Changing a nanobody against an Lrp/AsnC ligand binding domain, step by step

The starting design was a nanobody that laid its CDR3 loop along a strand of its target, an Lrp/AsnC ligand binding domain-containing protein from Pseudomonadota. All structures and outcomes here were computed, and none was tested by experiment. Residues are numbered sequentially along each chain, not by an antibody scheme.

Target: LDLGDTVLVQVTLDSHSDNTLEKFGEMLASIPEVVEAHLVSGDYDYLLRVVVKDTRDYERLLREKLYKIKGIRHSQSSFVLRTLKKADLPLGV

Starting design: DVQLVESGGGLVQAGGSLGLSCAASGTISDIEAMGWYRQAPGKQREMVATSYSDGEIEYADSAKGRFTISRDNAKNTVYLQMNSLKPEDTAVYYCNYLARYSPYQMYDYWGQGTQVTVSS

Computed backbone of the complex, before any changes:
Amino acid sequence: LDLGDTVLVQVTLDSHSDNTLEKFGEMLASIPEVVEAHLVSGDYDYLLRVVVKDTRDYERLLREKLYKIKGIRHSQSSFVLRTLKKADLPLGV
Amino acid sequence: DVQLVESGGGLVQAGGSLGLSCAASGTISDIEAMGWYRQAPGKQREMVATSYSDGEIEYADSAKGRFTISRDNAKNTVYLQMNSLKPEDTAVYYCNYLARYSPYQMYDYWGQGTQVTVSS
């Protein structure tokens, strides 16, 4: 079932207004490879989980989809080498 | 802490020329690509030209034959010479650097953009 790579992407936007943050999130909704997007506190604005076939496919996703989104100041992409733990929260916790 | 700064934009008549430049304010190592993108009003941002570290260059069809990308690796600076400009080239032009520190870690950086306006 692990037929692809997961990339965790930290995105910093060039503006932190509520309007800019909301618009960025809306544009991500049209990109199916982005399977999670979280507006986070701290030194960057969004944490994305992106699923691709391999590193060449991620580079193509950047050029064809993510780079079309205005407003990114910089991003950092890290490939998940191995998932050591993954758990769902129990209902009612 | 790294900032990319574009310069060279402005107003030019159709058929004219402009040269853009983009320089980094800090140190960026392991640069894989330097490129130019543009966004016209009401459109998505699109690639214009990309210069890769292996010497390959990619142009959008709209730029071929009119635009020339070049780079100065010593200054970490990328240039775009735009000739035979058309009103449809009117856009904000952004530079983009992609650094790859390993097969599994990449950083990209964007400039703030410089306006190019081509009047008929």
């Amino acid at each position: 079932l692990d037929l692809g790579d997961t990339v965790l992407v930290q995105v910093t936007l060039d503006s932190h207004s509520d309007n800019t943050l909301e618009k960025f999130g809306e544009m991500l909704a049209s990109i199916p490879e982005v399977v999670e997007a979280h507006l986070v506190s701290g030194d960057y604005d969004y944490l994305l989980r992106v699923v691709v076939k391999d590193t060449r496919d991620y580079e193509r996703l950047l050029r064809e989809k993510l780079y079309k989104i205005k407003g990114i100041r910089h991003s950092q992409s890290s490939f998940v080498l191995r998932t050591l733990k993954k758990a769902d929260l129990p209902l009612g916790v | 802490d790294v900032q990319l700064v574009e310069s060279g934009g402005g107003l030019v008549q159709a058929g004219g020329s402009l040269g853009l430049s983009c320089a980094a304010s800090g140190t960026i190592s392991d640069i894989e690509a330097m490129g130019w993108y543009r966004q016209a009003p009401g459109k998505q941002r699109e690639m214009v030209a990309t210069s890769y570290s292996d010497g390959e260059i990619e142009y959008a069809d709209s730029a071929k034959g009119r635009f020339t990308i070049s780079r100065d690796n010593a200054k970490n600076t990328v240039y775009l010479q735009m000739n035979s400009l058309k009103p449809e080239d009117t856009a904000v032009y952004y530079c983009n650097y992609l650094a790859r520190y390993s097969p599994y870690q990449m950083y990209d950086y964007w400039g703030q953009g410089t306006q190019v306006t081509v009047s008929s």

The binder's Tyr104, Met106, Asp108 and Trp110 paired backbone to backbone with the target's Phe79, Ser77, Ser75 and Arg73, respectively. Framework residues Tyr37 and Arg45 met the target around Tyr67, while the binder's Arg100 formed a salt bridge with the target's helical Glu59. Each step changed the binder and was compared with the incumbent, the best design so far.

The first step combined Tyr107Lys and Asp108Tyr in CDR3. Tyr107 had hydrogen-bonded to the target's Gln76, and Asp108 to its Ser75 while resting against Tyr67. Predicted binding suffered badly. No reliable pose emerged, so the damage could not be traced to either change.

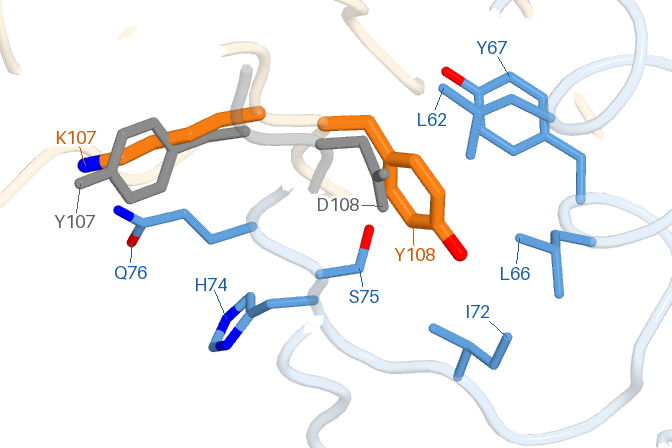
Tyr107Lys and Asp108Tyr near the target's Tyr67, His74, Ser75 and Gln76, with old side chains gray, new ones orange and target residues blue. These views use one predicted model apiece and draw its polar contacts as dashes; the text goes by what most predictions agree on, which may be fewer bonds.

Next came Asn96Asp and Tyr104His, both in CDR3. Asn96 had leaned on the target's Tyr67, and Tyr104 on its Phe79 and Leu81. The probable result was a large impairment. The new residues kept the same contacts, which therefore did not explain the loss.

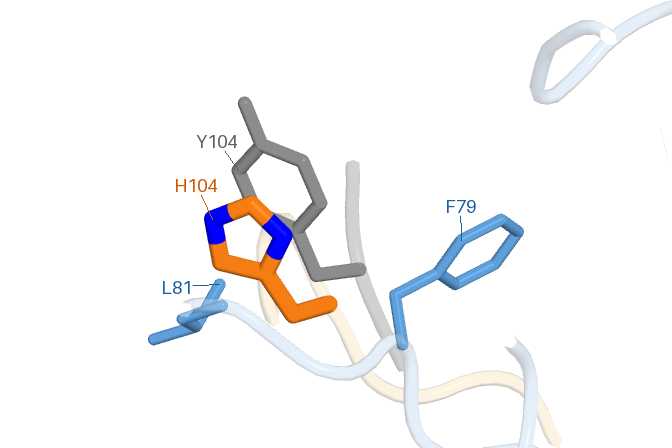
Tyr104His beside the target's Phe79 and Leu81.

Tyr107Asp replaced the ring that had lain against the target's Gln76 and hydrogen-bonded to it. This was predicted to stabilize the complex, and the variant became the incumbent. Asp107 touched the target's His74 and Gln76. Elsewhere, the binder's Asp1 gained a salt bridge to Arg73, Tyr104 reached Thr55, and the Asp108 side chain switched its hydrogen bond from Ser75 to Tyr67, though Asn96 and Met106 lost some packing. A small acid may suit a stretch of target bearing histidine and arginine.

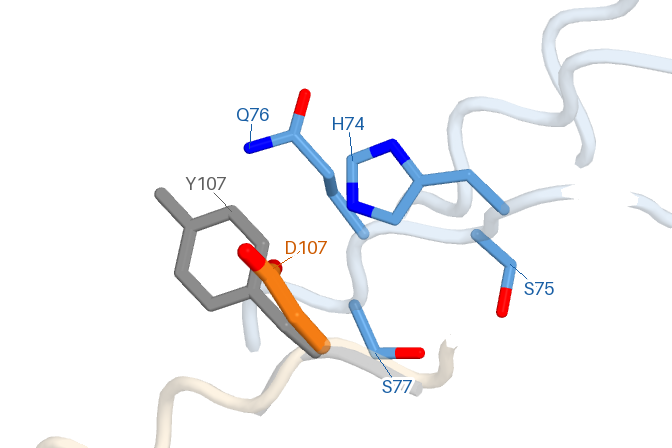
Tyr107Asp along the target's strand from His74 to Ser77.

The following step paired Asn96Asp with Tyr104Phe. Asn96 now only grazed the target's Tyr67, while Tyr104 lay against its Thr55, Phe79 and Leu81. Against the incumbent, the pair was computed to be far worse, with no dependable pose. Asn96Asp had now featured in two large losses, but never alone, so its role stayed uncertain.

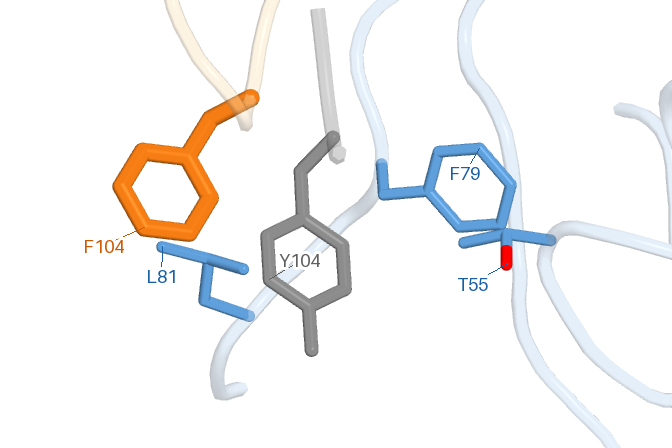
Tyr104Phe, overlaid on the earlier pose, with the target's Thr55, Phe79 and Leu81.

Asp107Thr exchanged the acid beside the target's His74 and Gln76 for a neutral, branched residue. It rendered the binder much less potent in the prediction. Thr107 merely brushed Ser75 and Gln76, and the binder's Asp108 lost its hydrogen bond to Tyr67. This suggested that aspartate offered more than small size, perhaps its charge.

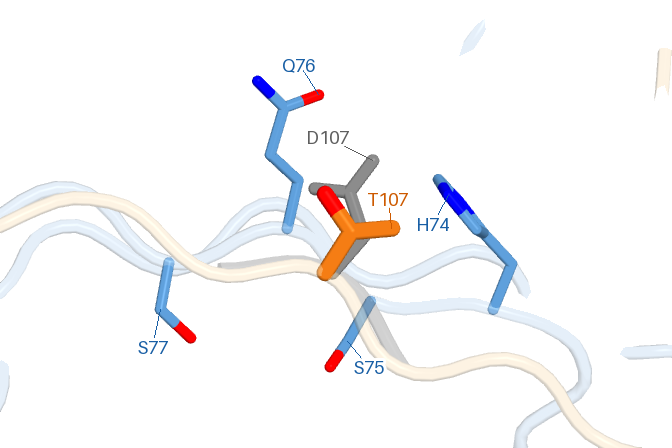
Asp107Thr beside the target's His74, Ser75, Gln76 and Ser77.

Tyr104Phe was then tried with Asp108Trp. Tyr104 had covered the target's Thr55, Phe79 and Leu81, and Asp108 had hydrogen-bonded to its Tyr67 and Ser75. The computed reading was a large loss in affinity. The pose changed: Phe104 paired with the backbone of Ser77 instead of Phe79, and Trp108 lay against Tyr67, Ile72 and Ser75. The bulky indole may have disturbed the strand pairing, though neither change was isolated.

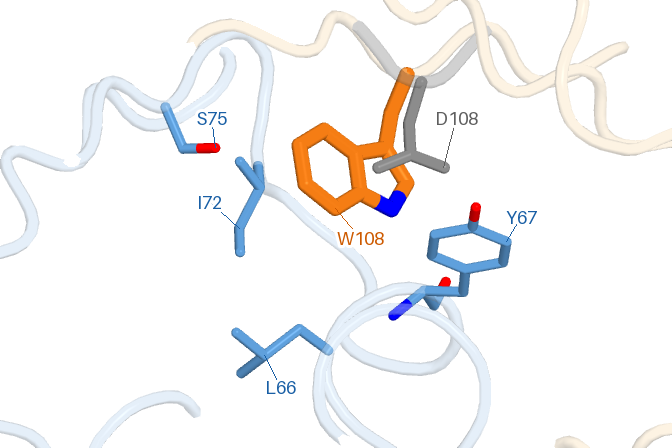
Asp108Trp, with the old binder overlaid on the new pose, among the target's Leu66, Tyr67, Ile72 and Ser75.

Pro103Gly and Asp108Phe altered a CDR3 proline that skimmed the target's Thr55 and Phe79, and the aspartate bonded to its Tyr67. Modelled binding suffered. Phe108 kept the backbone bond to Ser75 and nestled among Leu62, Tyr67, Ile72 and Ser75, but the salt bridge from the binder's Asp1 to Arg73 disappeared. The added packing apparently could not offset lost polar contacts or a looser loop.

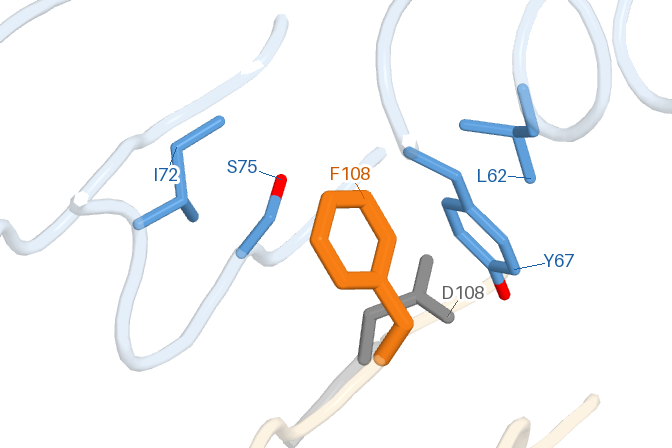
Asp108Phe among the target's Leu62, Tyr67, Ile72 and Ser75.

Arg100Leu replaced the CDR3 arginine that formed a salt bridge with the target's Glu59. The prediction was a probable impairment. Leu100 made no lasting contact with the target, so Glu59 presumably lost a partner and received nothing in return.

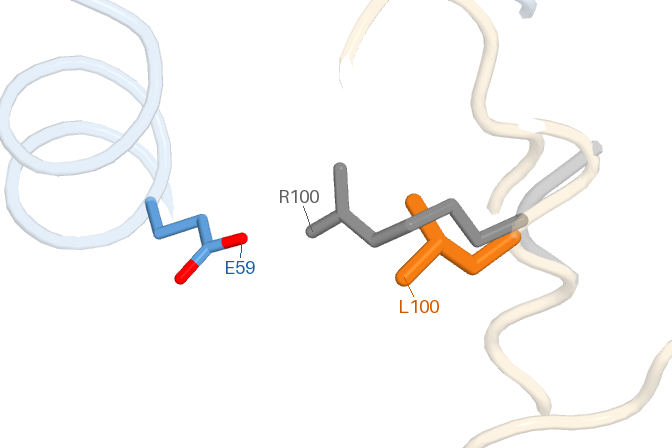
Arg100Leu near the target's Glu59.

Tyr109Trp enlarged a CDR3 ring that rested on the target's His74. The computed stability of the complex was about unchanged, and the incumbent stayed. Trp109 also rested on His74. The binder's Asp107 and Asp108 gained hydrogen bonds to Gln76 and Ser75 while Asp1 lost its salt bridge, possibly an even trade.

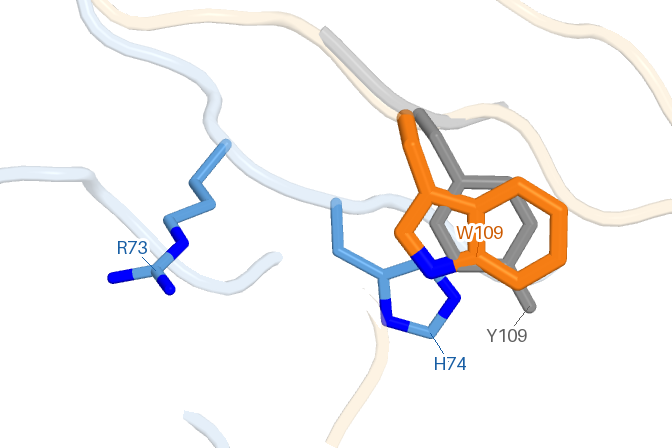
Tyr109Trp beside the target's Arg73 and His74.

Asp108Lys reversed the charge of the residue bonded to the target's Tyr67 and Ser75. It was predicted to be far worse than the incumbent, and no trustworthy pose was found. A long, positive side chain probably fitted poorly where a short acid had accepted a hydrogen bond.

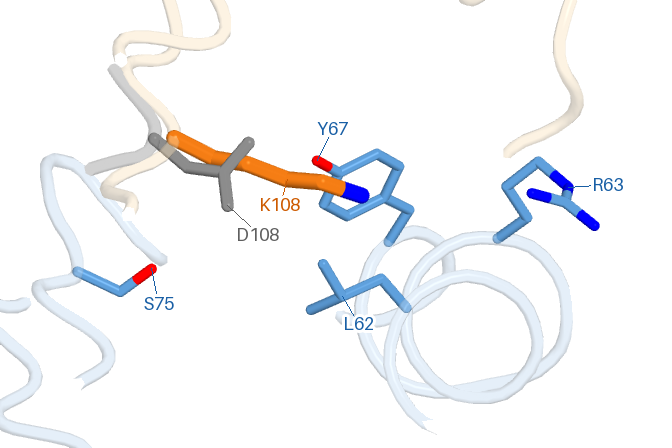
Asp108Lys, overlaid on the earlier pose, with the target's Leu62, Arg63, Tyr67 and Ser75.

Arg100Gly removed the side chain that paired with the target's Glu59. This left the binder far less potent, as modelled. Gly100 held no steady contact, and the binder's Asp107 traded its contact with His74 for a hydrogen bond to Gln76. The loss exceeded that with leucine, perhaps because glycine also made CDR3 more flexible.

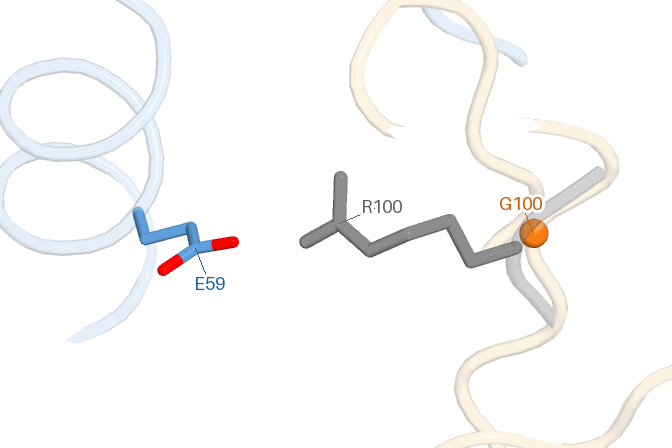
Arg100Gly near the target's Glu59.

Leu98Arg changed a CDR3 residue that had only brushed the target's Tyr67. The likely effect was a large drop in predicted affinity. Arg98 scarcely reached Glu59 or Tyr67, while the binder's Arg45 lost its bond to the Ile69 backbone and Tyr104 left Thr55. With no salt bridge formed, the new charge may have been a burden.

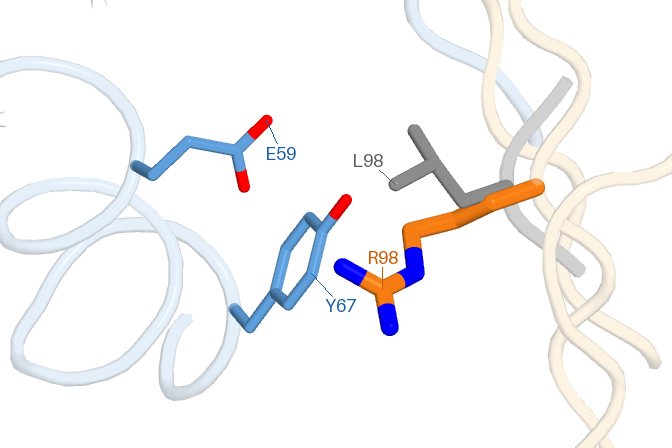
Leu98Arg near the target's Glu59 and Tyr67.

Leu98Trp put a large ring in place of the same leucine, with its faint contact to the target's Tyr67. Predicted binding suffered. Trp98 lay against the target's Glu59 without hydrogen-bonding to it, and bulk alone was probably a poor match for a carboxylate.

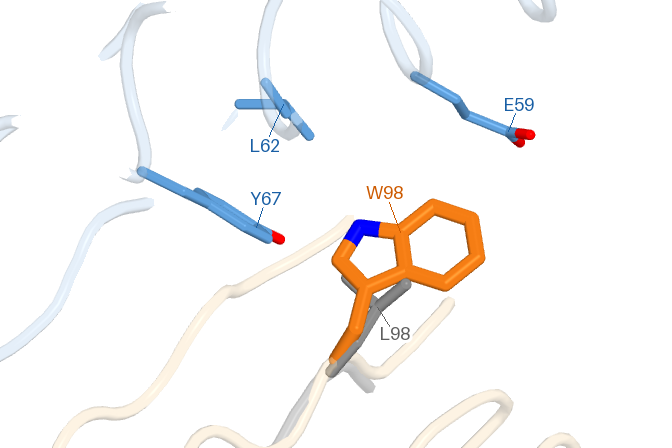
Leu98Trp with the target's Glu59, Leu62 and Tyr67.

Leu98Tyr and Arg100Val together replaced the leucine near the target's Tyr67 and the arginine paired with its Glu59. The prediction was a probable improvement, and this variant became the incumbent. Tyr98 hydrogen-bonded to Glu59 and pressed against Leu62, Val100 had no persistent contact, and the binder's Met106 gained packing on Ser77 and Phe79. Tyrosine plausibly took over as the partner of Glu59, making arginine dispensable, but neither change was tested alone.

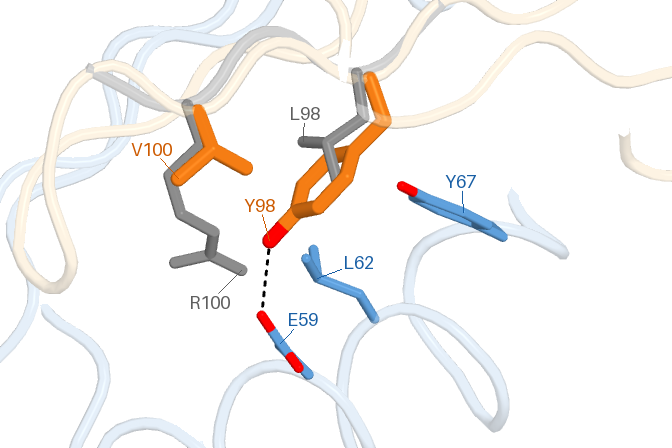
Leu98Tyr and Arg100Val with the target's Glu59, Leu62 and Tyr67.

Met106Tyr changed the CDR3 residue that sat against the target's Tyr58, Ser77 and Phe79 and paired with the Ser77 backbone. It was predicted to destabilize the complex. Tyr106 kept all those contacts, so they offered no explanation, although flexible methionine may simply have fitted better than a rigid ring.

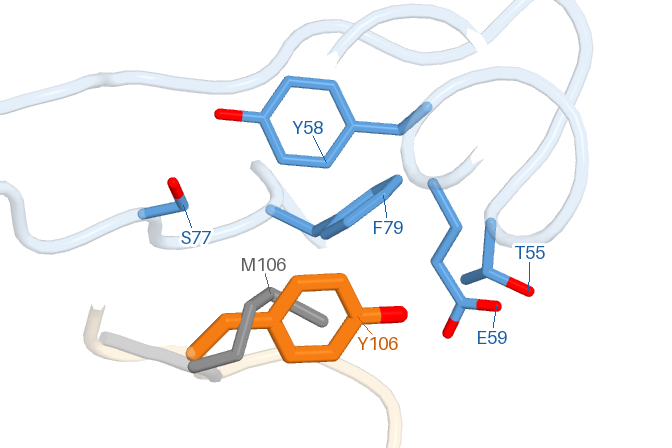
Met106Tyr among the target's Thr55, Tyr58, Glu59, Ser77 and Phe79.

Tyr98Asn came with Gln105Ser. Tyr98 had engaged the target's Glu59 and Leu62, whereas Gln105, also in CDR3, had hardly touched its Ser77 and Ser78. The pair was computed to be far worse than the incumbent. In an altered pose, Asn98 grazed Tyr67 and Lys70, and Ser105 hydrogen-bonded to Gln76. Asparagine was perhaps too short to replace tyrosine, though serine may have contributed.

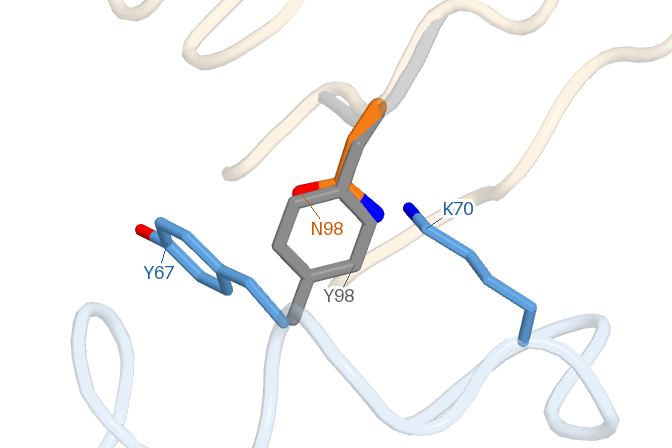
Tyr98Asn, with the old binder overlaid on the new pose, near the target's Tyr67 and Lys70.

Tyr104Ile and Tyr109His replaced one ring lying on the target's Thr55, Phe79 and Leu81 and another hydrogen-bonded to its His74. They made the binder much less potent by prediction. Ile104 kept Phe79 and Leu81 but missed Thr55, and His109 touched His74 without the hydrogen bond. The binder's Met106 also left Tyr58, and Asp108 lost its bond to Tyr67. Either smaller side chain may have loosened the loop's hold.

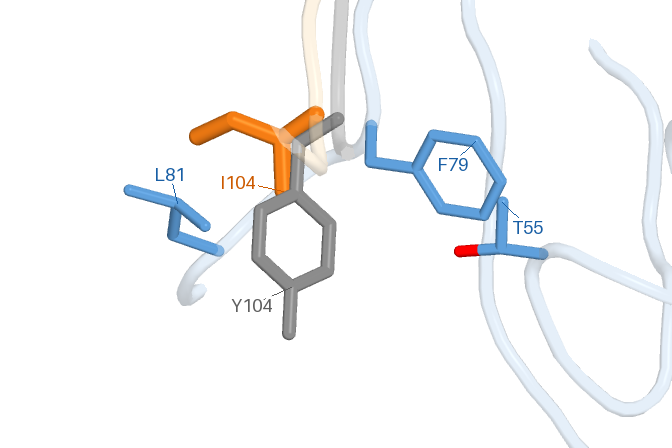
Tyr104Ile with the target's Thr55, Phe79 and Leu81.

Pro103Leu changed the proline that lightly touched the target's Thr55 and Phe79. The computed verdict was a large loss in affinity, with no convincing pose. Since proline had made so little contact, its value probably lay in shaping CDR3.

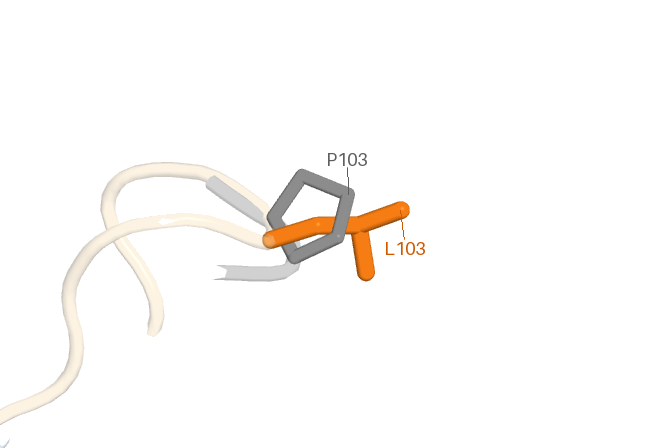
Pro103Leu, overlaid on the earlier pose, with no target residue close enough to draw.

Gln105Tyr was combined with Met106Tyr. Gln105 had skimmed the target's Ser77 and Ser78, and Met106 had rested on its Tyr58, Ser77 and Phe79. Modelled binding suffered. Tyr105 hydrogen-bonded to Gln76 and lay against it and Ser78, and Tyr106 kept methionine's contacts. However, the binder's Arg45 lost its bonds to the Tyr67 and Ile69 backbone, and Tyr98 its bond to Glu59. The new contacts apparently did not rescue Met106Tyr, already unfavorable alone.

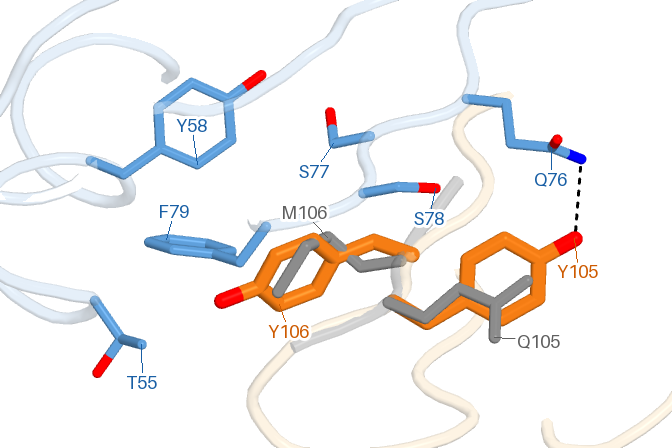
Gln105Tyr and Met106Tyr with the target's Tyr58, Gln76, Ser77, Ser78 and Phe79.

The best design overall carried Leu98Tyr, Arg100Val and Tyr107Asp. It was predicted to bind far better than the starting design, with a confidently modelled interface.

Final design: DVQLVESGGGLVQAGGSLGLSCAASGTISDIEAMGWYRQAPGKQREMVATSYSDGEIEYADSAKGRFTISRDNAKNTVYLQMNSLKPEDTAVYYCNYYAVYSPYQMDDYWGQGTQVTVSS

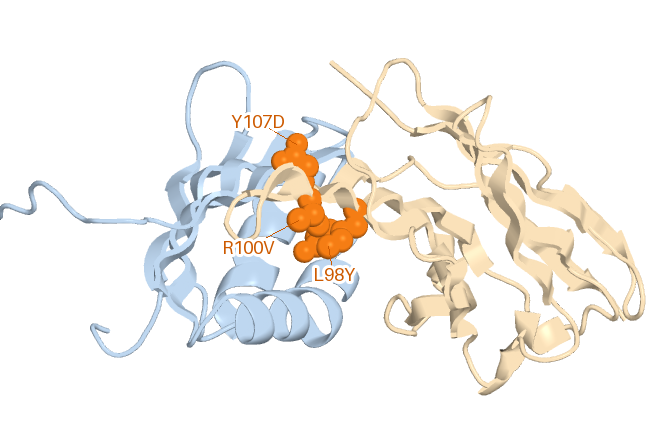
The whole final complex, with the target pale blue, the binder pale orange and the side chains of Leu98Tyr, Arg100Val and Tyr107Asp as orange spheres.

The predictions favored a binder whose residues 104, 106, 108 and 110 paired with the target's backbone from Arg73 to Phe79, with framework Tyr37 and Arg45 holding the region around Tyr67. They favored aspartate at 107 beside the target's His74 and Gln76, aspartate at 108 for its Tyr67, methionine at 106 against its Tyr58, and tyrosine or tryptophan at 109 on its His74. Tyrosine at 104 was never bettered, though never changed alone. The target's Glu59 seemed to want a polar partner, best supplied by Tyr98, which also reached Leu62, alongside Val100.

The predictions argued against arginine or tryptophan at binder position 98, lysine at 108, threonine at 107, tyrosine at 106, replacing Pro103, and removing Arg100 with no other partner for Glu59. Aromatic residues at 108 and aspartate at 96 also fared poorly, but only in combinations.